Substitutions in a minibinder against an LprI domain protein

The target is the lysozyme inhibitor LprI N-terminal domain-containing protein from Kushneria.

Target sequence: MKRSLWLLLLSLPATPAPAGDIHELLCTTESGFAERMARDRDARIPLAEELENADEMARRMLRTLEGADEQRYSEADRATLTDRPLAWYSRKYRLVMRLIYTNPEYTGATPGHIAQLYLEQCLAHYRD

Starting binder sequence: MSMKEKIREVVAEIENLSPEEKKEKLVEFLEELIEEYEGDPDISPEEKAFRIMHRLEGLDDEGGGLSEREAEIIFEGLDFYLDELEEERERRER

The predicted pose of the binder on its target:
Amino acid sequence: MKRSLWLLLLSLPATPAPAGDIHELLCTTESGFAERMARDRDARIPLAEELENADEMARRMLRTLEGADEQRYSEADRATLTDRPLAWYSRKYRLVMRLIYTNPEYTGATPGHIAQLYLEQCLAHYRD
Amino acid sequence: MSMKEKIREVVAEIENLSPEEKKEKLVEFLEELIEEYEGDPDISPEEKAFRIMHRLEGLDDEGGGLSEREAEIIFEGLDFYLDELEEERERRER
């Protein structure tokens, strides 16, 4: 008798993810940061205070890349992004914070819309 | 000349400049860089600056990425460039 739980696991309808593209992980993670930055803006956290979060976001990005599923993302692929210094990511996130808080295209956009825009732009840069 | 080579050249050029001359040089450099690599007139200047930031990430994929000092200077330049855009916007809105 086959166990019904095993058959249920085999029958899960999830579309298989394509073989891992580390830039999709990068862009998806950063779109979440951009959404958080927009939520902080809408909660009226001053930009100067928000900028203090950039180092922690950078550390979180590096932890995410270093902890990424080894079955999907090779060590070589992860290393291409983790060999960058913390300051690279931190400075990038400070610029993104400035854009979200001050750019007229973004100041009226909801956090969810900003996350979508970020993701689309980020992925477009890495697409062949 | 590659983007990396252009960045190394501007970093060397600003070493002996005053803070104000450095700011002017970096803004001018970024305006030229943006026009060369992101010349689509339908894209806002702020979005173009953001796209340049992603292109800087791509330099590491080609090997021998920017040094920490080069990256620091270019990100400082992007801050100056955004400052100029905000000042222009404020002038138009008065």
């Amino acid at each position: 008798m086959k166990r019904s739980l095993w058959l249920l696991l085999l029958s899960l309808p999830a579309t298989p993810a394509p073989a891992g593209d580390i830039h999709e992980l990068l862009c998806t993670t950063e779109s979440g940061f951009a959404e958080r930055m927009a939520r902080d803006r809408d909660a009226r956290i001053p930009l100067a205070e928000e900028l203090e979060n950039a180092d922690e976001m950078a550390r979180r990005m590096l932890r995410t890349l270093e902890g990424a599923d080894e079955q999907r993302y090779s060590e070589a692929d992860r290393a291409t992004l983790t060999d960058r210094p913390l300051a690279w990511y931190s400075r990038k996130y400070r610029l993104v914070m400035r854009l979200i808080y001050t750019n007229p295209e973004y100041t009226g956009a909801t956090p969810g819309h900003i996350a979508q825009l970020y993701l689309e732009q980020c992925l477009a840069h890495y697409r062949d | 000349m590659s983007m990396k080579e252009k960045i190394r050249e501007v970093v060397a050029e600003i070493e002996n400049l005053s803070p104000e001359e450095k700011k002017e040089k970096l803004v001018e450099f970024l305006e030229e860089l943006i026009e060369e690599y992101e010349g689509d007139p339908d894209i806002s200047p702020e979005e173009k600056a953001f796209r340049i930031m992603h292109r800087l990430e791509g330099l590491d994929d080609e090997g021998g990425g920017l040094s920490e000092r080069e990256a620091e200077i270019i990100f400082e330049g992007l801050d100056f460039y955004l400052d100029e855009l905000e000042e222009e916007r404020e002038r138009r809105e008065r």

All structures and outcomes here are computed predictions, untested by experiment.

1. Problem: Would D61N, in binder helix 3, help or hurt the predicted interaction? Solution: Neither, really. D61 only grazes target H23 and Y126. Asparagine forms a hydrogen bond with H23, but this brings no clear benefit, so the starting binder remains the working design.

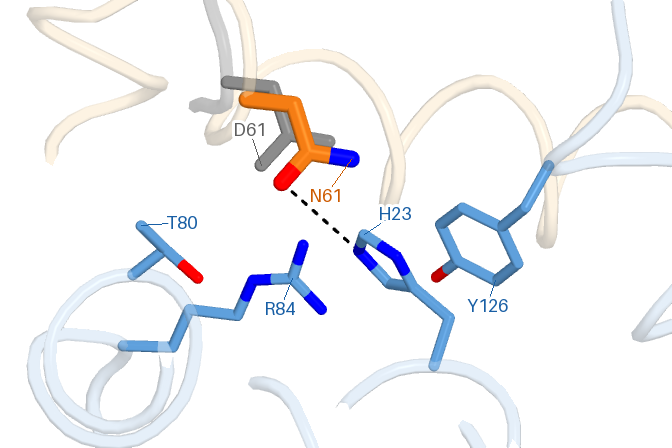
D61N near target H23, R84 and Y126, with the old side chain gray, the new one orange and target residues blue. Dashes in these pictures mark polar contacts in a single prediction; the discussion ignores those that don't recur across predictions.

2. Problem: Could H54W, in binder helix 3, weaken the interaction? Solution: Unlikely; it is predicted to strengthen it. Like histidine, tryptophan rests against target Y118, C122 and H125. It also hydrogen-bonds to target Q121, which binder E47 releases. The larger ring probably fills this site better. This mutant becomes the working design.

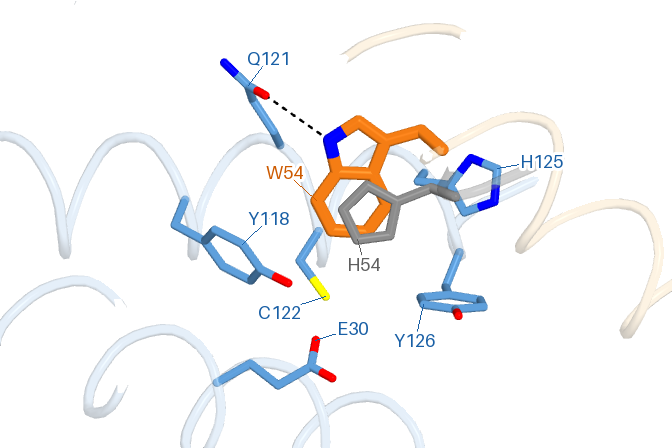
H54W with target Y118, Q121, C122 and H125.

3. Problem: What does W54M, at the same position, do to binding? Solution: It impairs predicted binding. Methionine keeps target C122 and H125 and reaches Y126, but gives up Y118 and the hydrogen bond to Q121. A flexible chain seems a poor replacement for a broad ring with a hydrogen-bond donor. W54 stays.

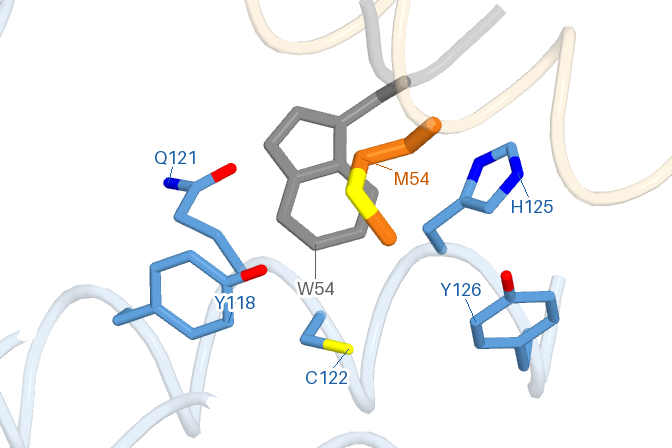
W54M with target Y118, Q121, C122, H125 and Y126.

4. Problem: Would A71I, in binder helix 4, help or hurt? Solution: It is predicted to help greatly. Alanine touches only target W88, whereas isoleucine also reaches P85. The larger hydrophobic side chain plausibly buries more of this nonpolar patch. The working design now carries H54W and A71I.

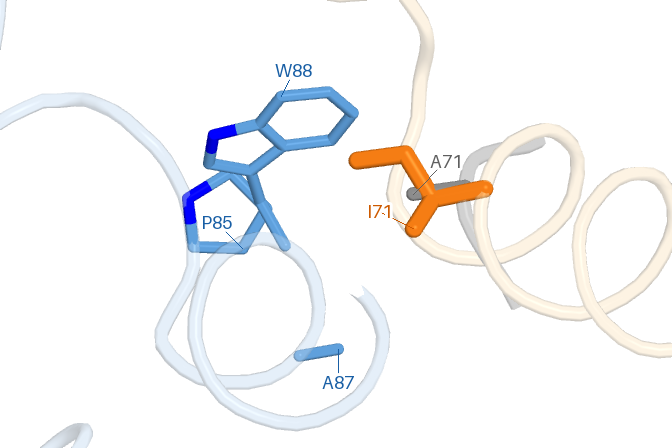
A71I with target P85, A87 and W88.

5. Problem: Could F75Q, in binder helix 4, weaken the interaction? Solution: Yes, severely, in the prediction. Phenylalanine lies against target W88, R91, K92 and L95, while glutamine retains only R91. A polar amide probably cannot replace a ring that covers hydrophobic residues and the carbon stems of basic ones. F75 stays.

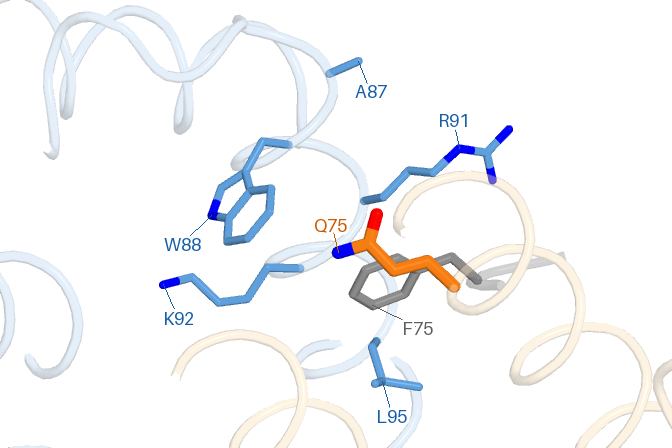
F75Q with target W88, R91, K92 and L95.

6. Problem: How does F50I, in binder helix 3, affect binding? Solution: It greatly impairs modelled binding. Phenylalanine spans target L99 and Q121. Isoleucine reaches only L99, and binder W54 loses its hydrogen bond to Q121. Hydrophobicity alone appears insufficient without the ring's reach. F50 is kept.

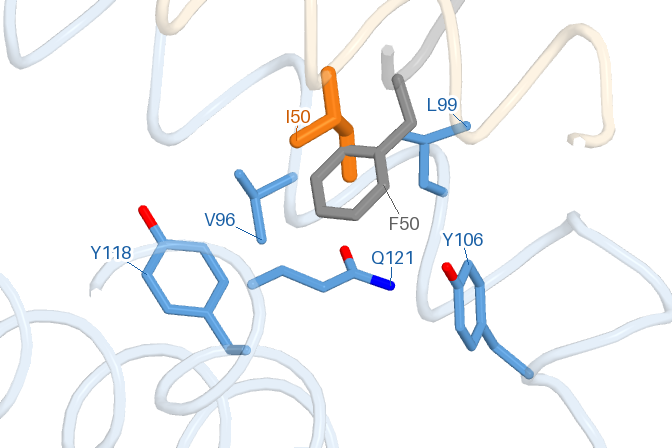
F50I with target V96, L99, Y118 and Q121.

7. Problem: Would D83N, in binder helix 4, help or hurt? Solution: It is expected to hurt badly. The salt bridge to target R98 becomes a neutral hydrogen bond, and binder W54 loses contact with target Q121. Since the two side chains are similar in shape, the negative charge is probably what matters. D83 stays.

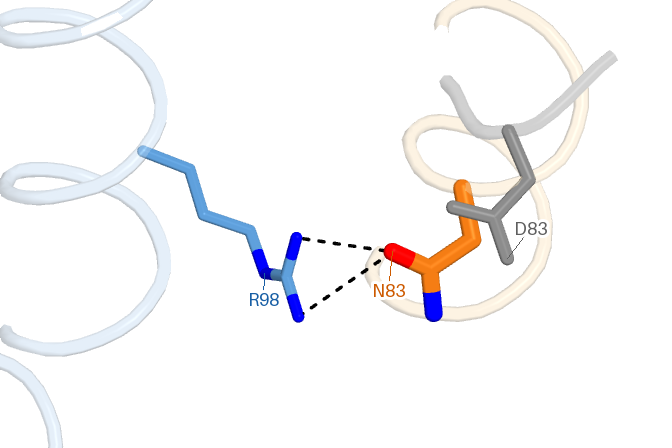
D83N with target R98.

8. Problem: Could L82D, in binder helix 4, weaken the interaction? Solution: Yes, the predicted weakening is large. Leucine sits against target R98 and L99. Aspartate gains a salt bridge to R98 but leaves L99. Binder D79, D83 and E86 already pair with that arginine, so another acid may add too little to repay the lost hydrophobic contact. L82 stays.

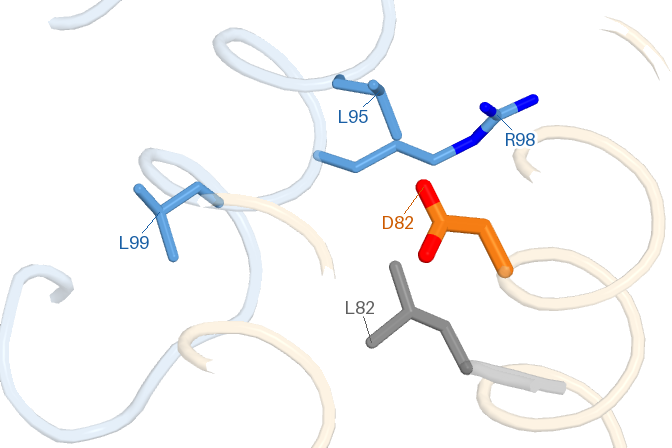
L82D with target L95, R98 and L99.

9. Problem: What does E47L, in binder helix 3, do to binding? Solution: It sharply impairs predicted binding. Glutamate lies near the like charge of target E105, but hydrogen-bonds to Y106. Leucine only brushes L99, N103 and Y106. The polar contact apparently outweighs any relief from repulsion. E47 is retained.

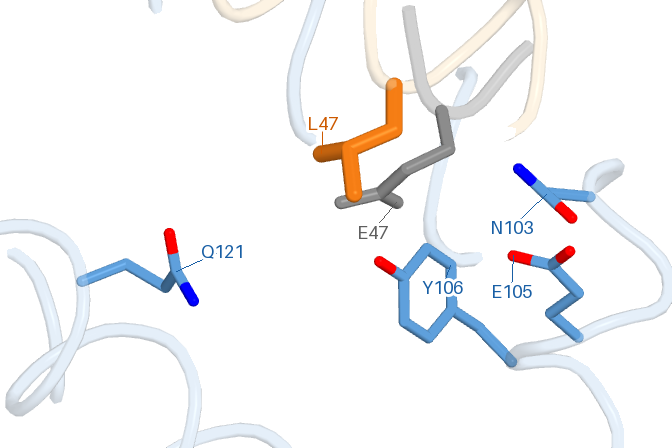
E47L with target N103, E105, Y106 and Q121.

10. Problem: Would E86D, in binder helix 4, help or hurt? Solution: It is predicted to hurt considerably. Both acids form a salt bridge with target R98, so the local contacts do not explain the loss. Farther away, binder W54 loses its hydrogen bond to target Q121, which may reflect a shifted pose. E86 stays.

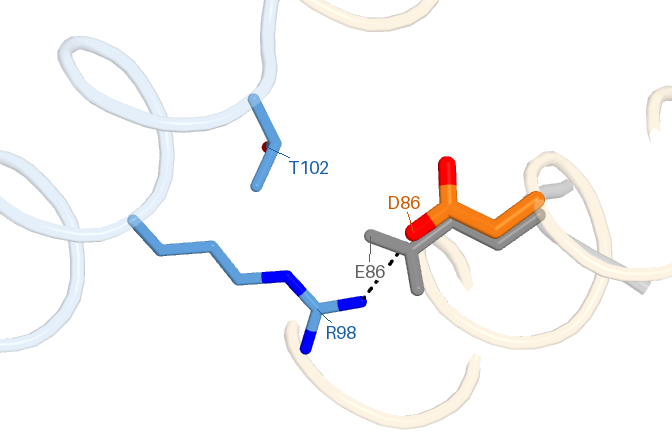
E86D with target R98 and T102.

11. Problem: Could L56T, in binder helix 3, weaken the interaction? Solution: Yes, it likely weakens it greatly. Leucine leans on target W88, but threonine makes no stable contact, and hydrogen bonds to target E105, Y106 and Q121 disappear elsewhere. The shorter, more polar side chain probably leaves W88 less covered. L56 stays.

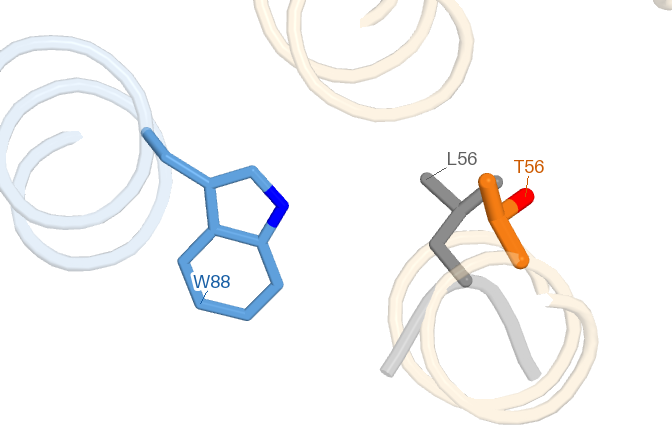
L56T with target W88.

12. Problem: How does E68F, in binder helix 4, affect binding? Solution: It impairs computed binding. Glutamate touches target A87, while phenylalanine meets target D83, R84, P85 and W88. However, binder L56 loses its contact with W88, and binder D60 its packing against R84. The ring may disturb existing contacts more than it adds. E68 is kept.

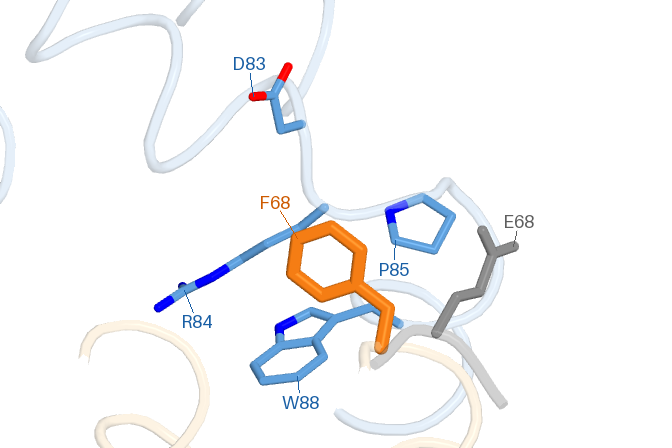
E68F with target D83, R84, P85 and W88, the old binder laid onto the new pose.

13. Problem: Would L78R, in binder helix 4, help or hurt? Solution: It is predicted to hurt severely. Leucine only skims target L95. The mutant cannot be placed reliably on the target, so its contacts offer no explanation. A long positive side chain near target R94 and R98 could be repelled, or could disrupt the binder's own packing. L78 stays.

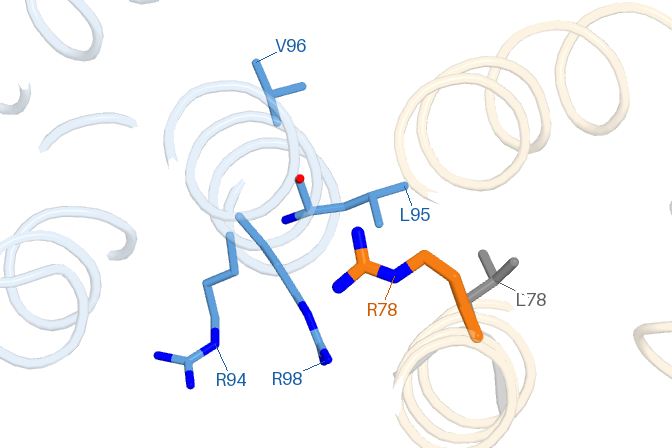
L78R with target R94, L95, V96 and R98, the mutant laid onto the earlier design's pose.

14. Problem: Could F75L, in binder helix 4, weaken the interaction? Solution: Yes, a large loss is predicted. Leucine holds target W88 and R91 but misses K92 and L95, which phenylalanine also reaches. Together with the glutamine mutant, this suggests that the site needs a broad side chain as well as a nonpolar one. F75 remains.

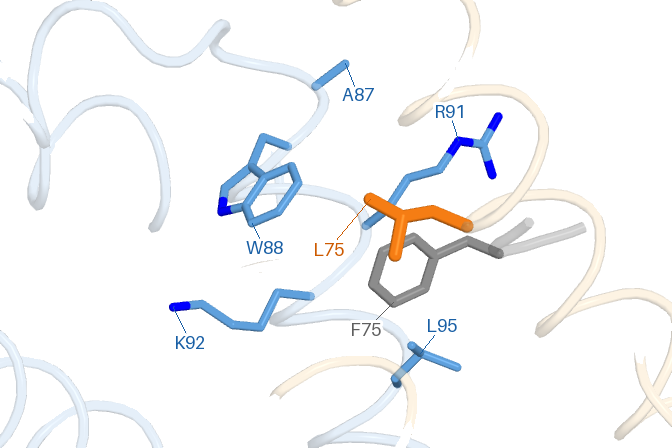
F75L with target W88, R91, K92 and L95.

15. Problem: What does E57K, in binder helix 3, do to binding? Solution: It strongly impairs modelled binding. Glutamate forms salt bridges with target R84 and K92. Lysine still touches W88 and hydrogen-bonds to Y126, but puts a positive charge beside those basic residues, probably turning attraction into repulsion. E57 stays.

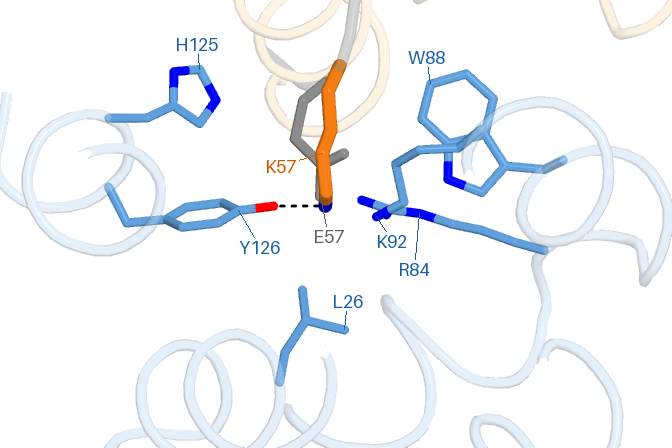
E57K with target R84, W88, K92 and Y126.

16. Problem: Would D60F, in binder helix 3, help or hurt? Solution: It is predicted to help. Aspartate forms a salt bridge with target R84. Phenylalanine still lies against R84 and extends over P85 and W88, while binder D61 takes over the salt bridge and hydrogen-bonds to target H125. The binder thus seems to gain nonpolar contact without sacrificing charge pairing. This mutant becomes the working design.

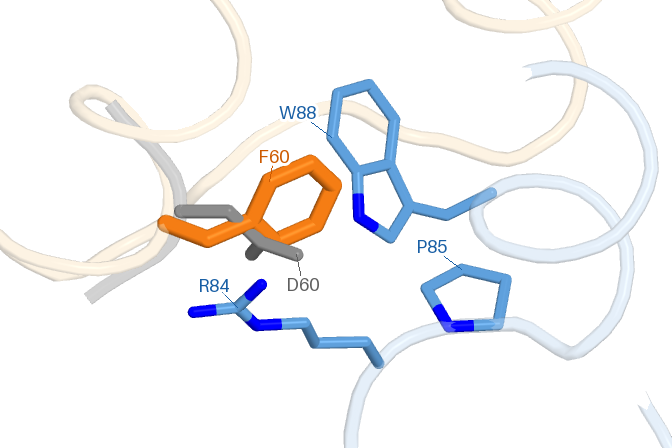
D60F with target R84, P85 and W88.

The best design overall carries H54W, A71I and D60F. It is predicted to bind far better than the starting binder, with a confidently modelled interface.

Final binder sequence: MSMKEKIREVVAEIENLSPEEKKEKLVEFLEELIEEYEGDPDISPEEKAFRIMWRLEGLFDEGGGLSEREIEIIFEGLDFYLDELEEERERRER

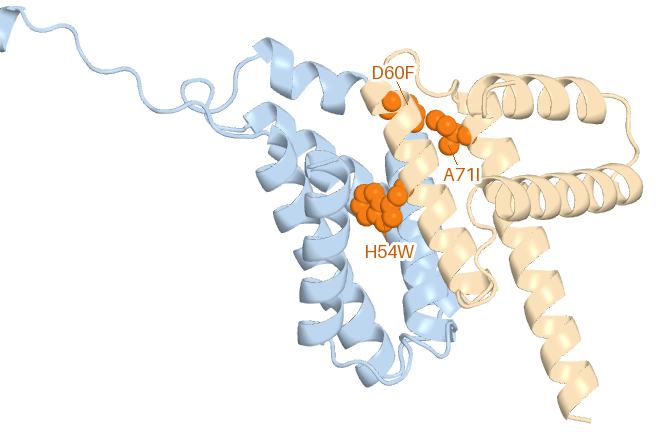
The final complex, with the target pale blue, the binder pale orange and the substituted side chains as orange spheres.

The predictions favor generous nonpolar coverage of target P85, W88 and L95, supplied by binder L56, F60, I71 and F75. They also favor aromatic rings at binder positions 50 and 54, beside target Y118 and Q121. The hydrogen bond from binder W54 to target Q121 vanishes in many weaker mutants, though it may only mark a well-seated pose.

Around these contacts, the predictions favor acids facing the target's basic residues: binder E57 for R84 and K92, and binder D83 and full-length E86 for R98. Binder position 47 does better with its hydrogen-bonding glutamate, and positions 78 and 82 with leucine. They disfavor shrinking the rings, removing or reversing these charges, and replacing the leucines with polar or charged residues. Extra bulk is not always rewarded either, as the ring at binder position 68 shows.